# A minibinder for ribosomal protein uL13

The target is large ribosomal subunit protein uL13 from the Microgenomates group: MTKVTETTRSIKGAEIVRKWHLIDAQNAILGRTVSKITTLLQGKHKRTYVPYLDGGDNIVLINAAQIKVTGNKGSQKEYDSYSGFPGGRTVRTFDELMKISPEKVIRSAVSGMLPKNKHRDQRLARLFIFDDEKHPYADKIEVSETKSE

The starting design is a helical minibinder of 69 residues: HLSEEEKKKLAEKIYREFLEKNGLKPKDYMTEDQALELLMLMNEAFKEKGVDPEEFFEFFYDFMKSIFQ

The site combines helical surface on the target, around Leu30, Phe94 and Lys104 to Met113, with loops at Val69 to Asn72 and Gly88 to Thr93. The binder meets it with helices 2 and 3 and the loop preceding helix 2. All structures here are models, and every statement about binding is a prediction drawn from them, not a measurement.

Each variant is built on and compared with the reference, the best design up to that point. Swaps always refer to binder residues.

## Helix 3 and its neighbours

Lys25Arg/Met30Leu/Tyr61Arg is predicted to strengthen binding. Binder Arg61 still lies against target Phe94 and Asp95, and turns the tyrosine's hydrogen bond with Asp95 into a salt bridge, although contact with target Lys73 is lost. Binder position 30 keeps its backbone hydrogen bond to target Val91, and position 25 makes no lasting contact with either side chain. The salt bridge may help, but no swap can be credited alone. All three enter the reference.

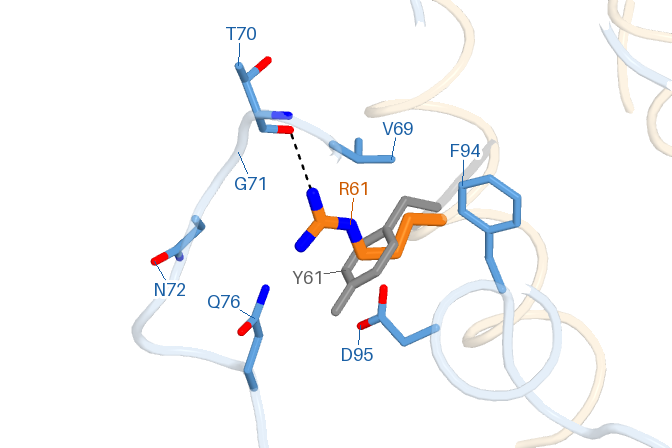
Tyr61Arg near target Phe94 and Asp95, with the old side chain gray, the new one orange and target residues blue. In every panel, a dashed line is a polar contact in that particular model; the text goes by what most predictions agree on, which may be fewer bonds.

With Leu30Arg/Phe60Met, computed binding goes down. The backbone bond from binder position 30 to target Val91 survives, but Met60 only grazes target Phe94, where the phenylalanine packed against it. Losing that ring contact is a plausible cost, as is bringing another arginine near target Arg92.

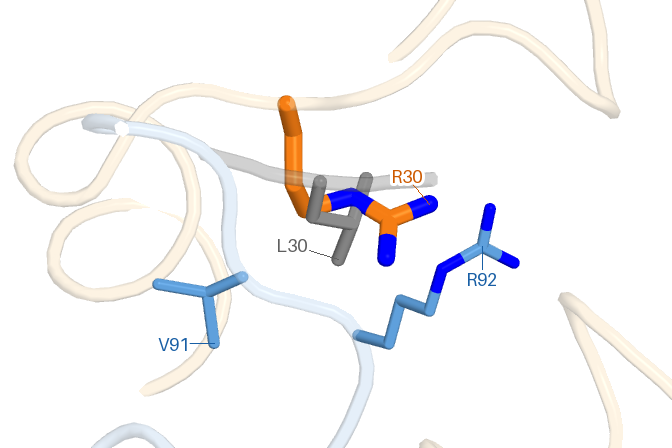
Leu30Arg beside target Val91 and Arg92.

Glu58Arg is predicted to weaken binding sharply. In the reference, binder Glu58 hydrogen-bonds to target Thr70 and rests against Thr70 and Gly71. The variant has no reliable bound model, so its contacts are unknown. A longer, positive side chain probably suits this loop poorly, particularly with target Lys73 close by.

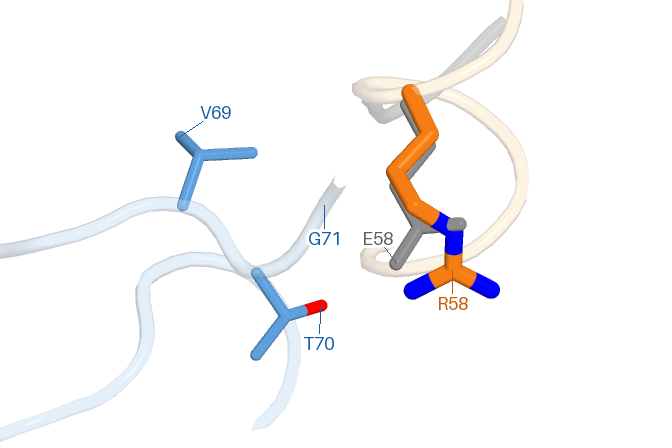
Glu58Arg laid onto the reference pose, with target Val69, Thr70 and Gly71.

Computed binding also goes down steeply with Met40Ala/Glu44Arg/Phe57Leu, which cannot be placed on the target with confidence. The swaps shorten the side chain lying on target Ser111, reverse the charge paired with target Lys116, and remove the ring resting on target Leu30, Gly31 and Ala109. Any of these could contribute.

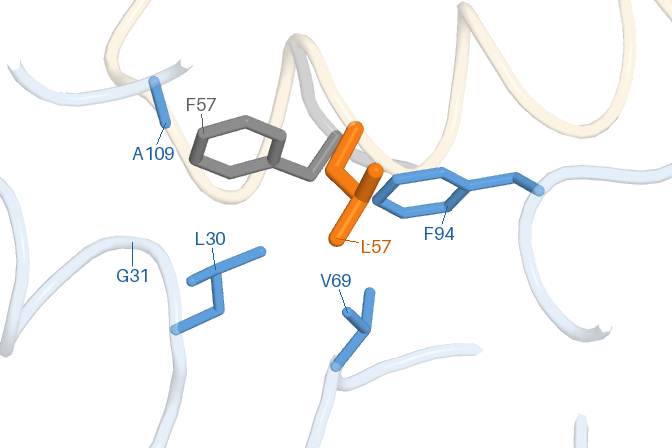
Phe57Leu laid onto the reference pose, near target Leu30, Gly31, Phe94 and Ala109.

## Helix 2 and the ends of helix 3

Computed binding goes up with Glu32Val/Phe68Asn. Binder Val32 gives up a hydrogen bond to target Ser101 and a salt bridge with Lys104, and packs against Arg89 and Ile100 instead. Binder Asn68 stays against target Arg92 and adds a hydrogen bond to its backbone, which a phenylalanine side chain cannot make. Either change may account for the gain, and both are carried forward.

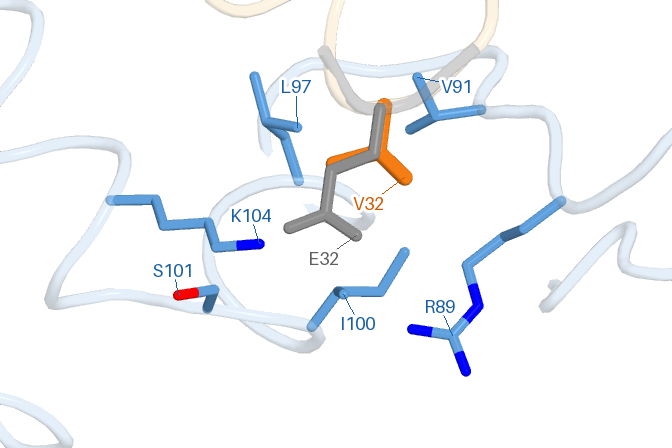
Glu32Val among target Arg89, Ile100, Ser101 and Lys104.

Met40Gln/Asn68Gln is predicted to weaken binding. Binder Gln40 keeps the contact with target Ser111 and adds a hydrogen bond to it, while Gln68 still touches target Arg92 but loses the bond to its backbone. One extra methylene may carry the amide out of position, though a more polar residue 40 could also be a cost.

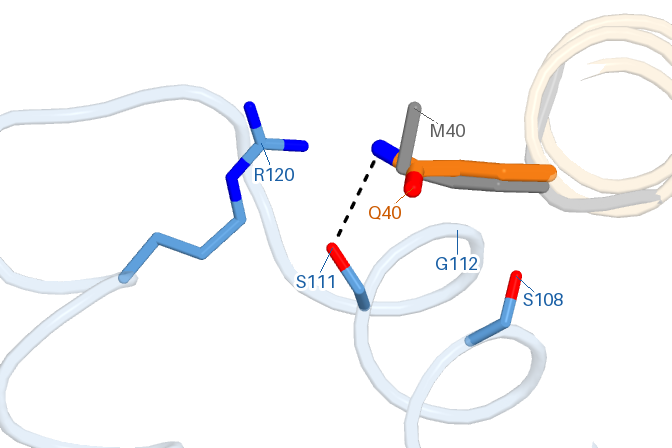
Met40Gln beside target Ser108, Ser111 and Gly112.

For Leu36Val/Glu44Lys/Arg61Asp, computed binding goes down by a wide margin. The shorter binder Val36 no longer reaches target Val105, and Lys44 sets a positive charge next to target Lys116. Binder Asp61 loses the arginine's hydrogen bond to the target Thr70 backbone and brings an acid toward Asp95. Like charges and thinner packing probably outweigh a new salt bridge from binder Asp33 to target Lys104.

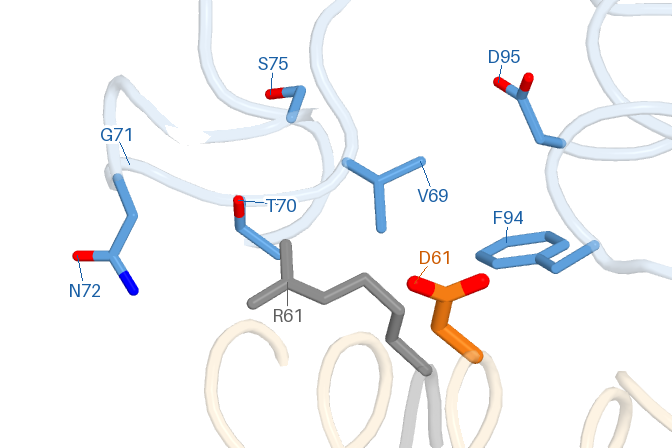
Arg61Asp near target Thr70, Phe94 and Asp95.

Asn43Val/Phe57Gln leaves computed binding about level, so the reference stays. Binder Val43 trades a hydrogen bond to the target Ala109 backbone for packing on Ala109, Gly112 and Met113. Binder Gln57 keeps target Leu30 and reaches Val69, but leaves Gly31 and Ala109. A gain at 43 may be offsetting a loss at 57.

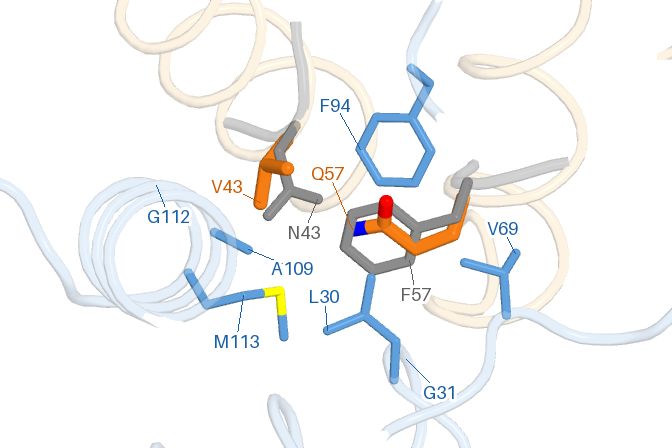
Phe57Gln and Asn43Val, with target Leu30, Val69, Ala109, Gly112 and Met113.

Asn43Met on its own is predicted to strengthen binding. Like valine, methionine gives up the hydrogen bond and covers target Ala109, Gly112 and Met113. Nearby, binder Leu39 moves from target Val105 onto Phe94, Ser108 and Ala109. This largely nonpolar patch appears to reward hydrophobic coverage more than a polar bond. Met43 joins the reference.

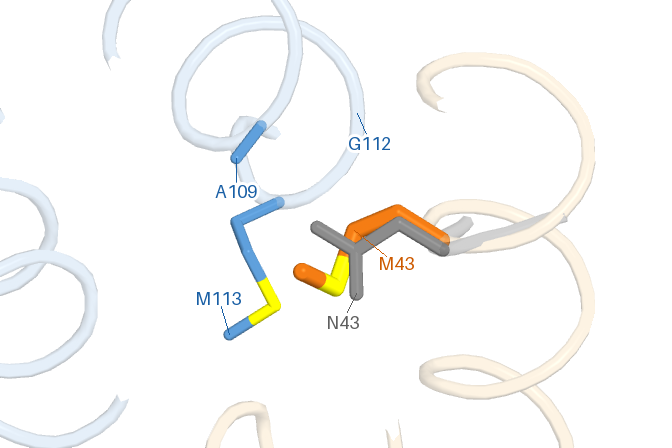
Asn43Met against target Ala109, Gly112 and Met113.

## The surface around target Phe94

Arg61Tyr, restoring the original residue, makes little difference to computed binding and is not kept. Binder Tyr61 packs on target Asn72, Phe94 and Asp95, with a hydrogen bond to Asp95 in place of the salt bridge. Either long hydrogen-bond donor seems to serve, which cautions against crediting the first variant's gain to the arginine's charge.

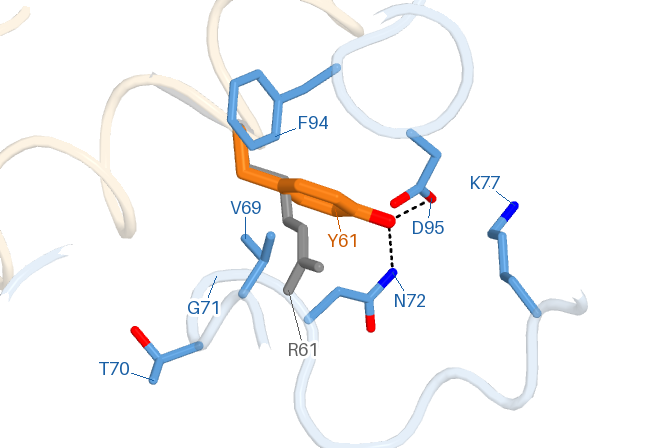
Arg61Tyr beside target Asn72, Phe94 and Asp95.

Leu39Tyr/Phe57His is predicted to weaken binding. Binder Tyr39 keeps the leucine's contacts and adds target Val105. Binder His57 holds on to target Leu30 and Phe94 but loses Gly31, Val34 and Ala109. The smaller, more polar ring probably fills this hydrophobic area less well, although the bulkier tyrosine may also disturb its neighbours.

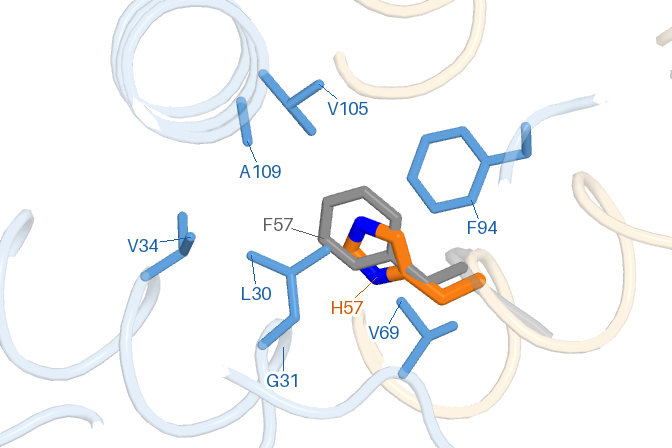
Phe57His among target Leu30, Gly31, Val34, Phe94 and Ala109.

Computed binding goes down with Glu54Arg/Phe57Leu/Arg61His. Binder Arg54 faces target Arg32 with a like charge where the glutamate formed a salt bridge. Binder Leu57 retains only target Leu30, and His61 hydrogen-bonds to target Asp95 but no longer reaches Val69 or Asn72. Repulsion and lost packing along helix 3 are both likely contributors.

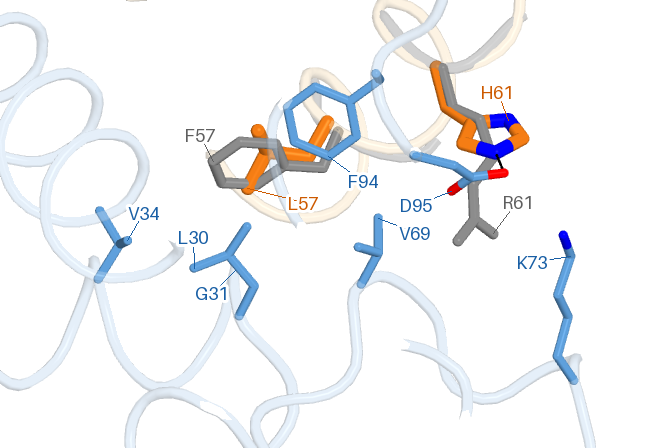
Arg61His and Phe57Leu, with target Leu30, Val34, Val69, Phe94 and Asp95.

## The loop and the flanking contacts

Tyr29Gln/Val32Ser is predicted to leave binding much as it is, and the reference is unchanged. Binder Gln29 still lies on target Thr90 and Arg92, with its hydrogen bond moving from Arg92 to Thr90. Binder Ser32 loses the valine's packing on target Arg89 and Ile100 but keeps the backbone bond to Arg89. This edge may depend more on backbone pairing than on particular side chains.

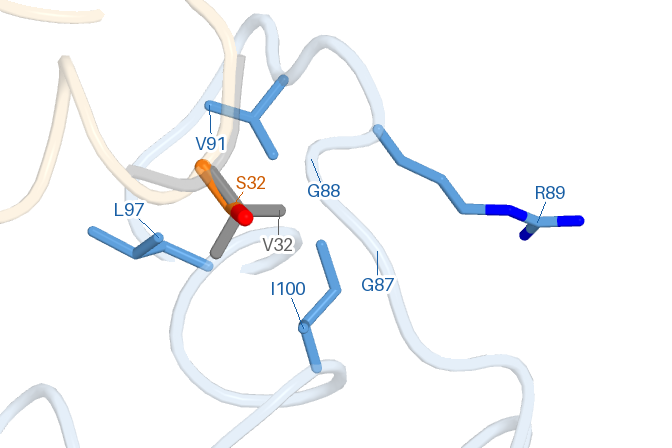
Val32Ser near target Arg89 and Ile100.

Glu54Arg/Phe57Leu/Asn68Glu is predicted to weaken binding. Binder Arg54 picks up target Ile29 but again sits close to the positive Arg32, and Leu57 again packs only on target Leu30. Binder Glu68 touches target Arg92 without forming a salt bridge and lacks the asparagine's backbone bond. The repeated result casts suspicion on the swaps at 54 and 57 without separating them.

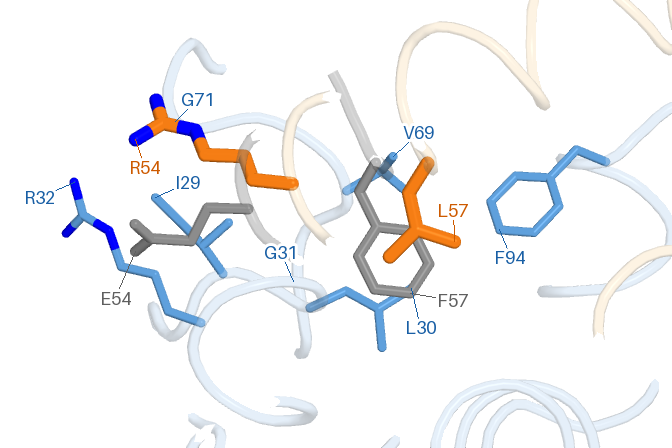
Phe57Leu and Glu54Arg, with target Ile29, Leu30, Arg32 and Phe94.

With Leu30Trp/Thr31Tyr/Leu36Gln, computed binding goes down drastically and no dependable complex emerges. In the reference, binder Leu30 pairs with the target Val91 backbone, Thr31 just brushes that loop, and Leu36 packs among target Leu97, Lys104, Val105 and Ser108. Two large rings might disrupt the pairing, and glutamine may suit the leucine's hydrophobic setting poorly.

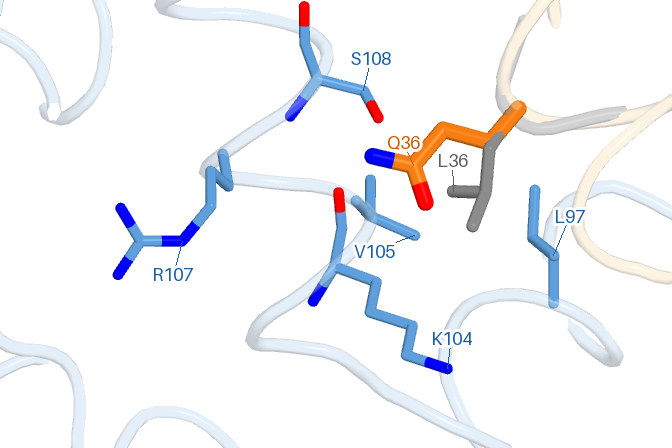
Leu36Gln laid onto the reference pose, with target Leu97, Lys104, Val105 and Ser108.

Computed binding holds roughly steady with Phe18Leu/Glu44Gln, which is not adopted. Binder position 18, in helix 1, has no persistent target contact before or after. Binder Gln44 stays on target Gly112 but loses the salt bridge with Lys116. That bridge therefore looks dispensable, even though both variants with a positive residue here fare badly.

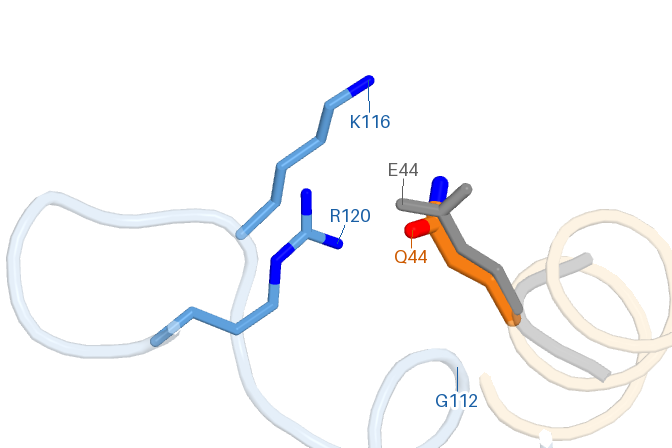
Glu44Gln near target Gly112 and Lys116.

## The complete interface

The best design carries Lys25Arg/Met30Leu/Glu32Val/Asn43Met/Tyr61Arg/Phe68Asn. It is predicted to bind far more strongly than the starting design, and its interface is modelled with confidence.

Its sequence is: HLSEEEKKKLAEKIYREFLEKNGLRPKDYLTVDQALELLMLMMEAFKEKGVDPEEFFEFFRDFMKSINQ

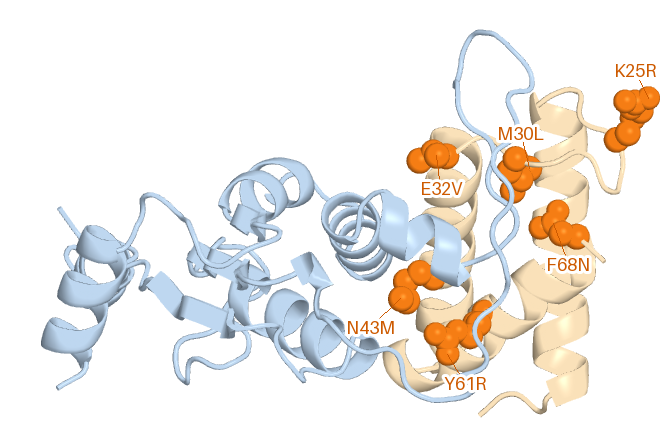
The final complex, with the target pale blue, the binder pale orange and side chains that differ from the start as orange spheres.

The predictions favor a hydrophobic centre. Binder Leu36 and Leu39 cover the target surface from Phe94 to Ala109, Phe57 spans target Leu30, Val34 and Phe94, and Phe60 also meets Phe94. The clearest single gain comes from methionine at binder position 43, over target Ala109, Gly112 and Met113. Smaller or more polar residues at 36, 57 and 60 generally accompany weaker predicted binding, though always alongside other swaps.

Around that centre, the models favor a long donor such as arginine or tyrosine at binder position 61, facing target Asp95, and asparagine at 68 to reach the target Arg92 backbone. They also favor keeping the backbone pairing of binder positions 30 and 32 with target Val91 and Arg89, while the side chains at 29 and 32 have some freedom. Glutamate suits binder positions 54 and 58, and either glutamate or glutamine suits 44.

The main thing to avoid is positive charge at binder positions 44, 54 and 58, near target Lys116, Arg32 and the Thr70 loop, with the evidence most direct at 58. An acid at 61 and large rings at 30 and 31 are also suspect, each appearing only in a variant with much weaker predicted binding.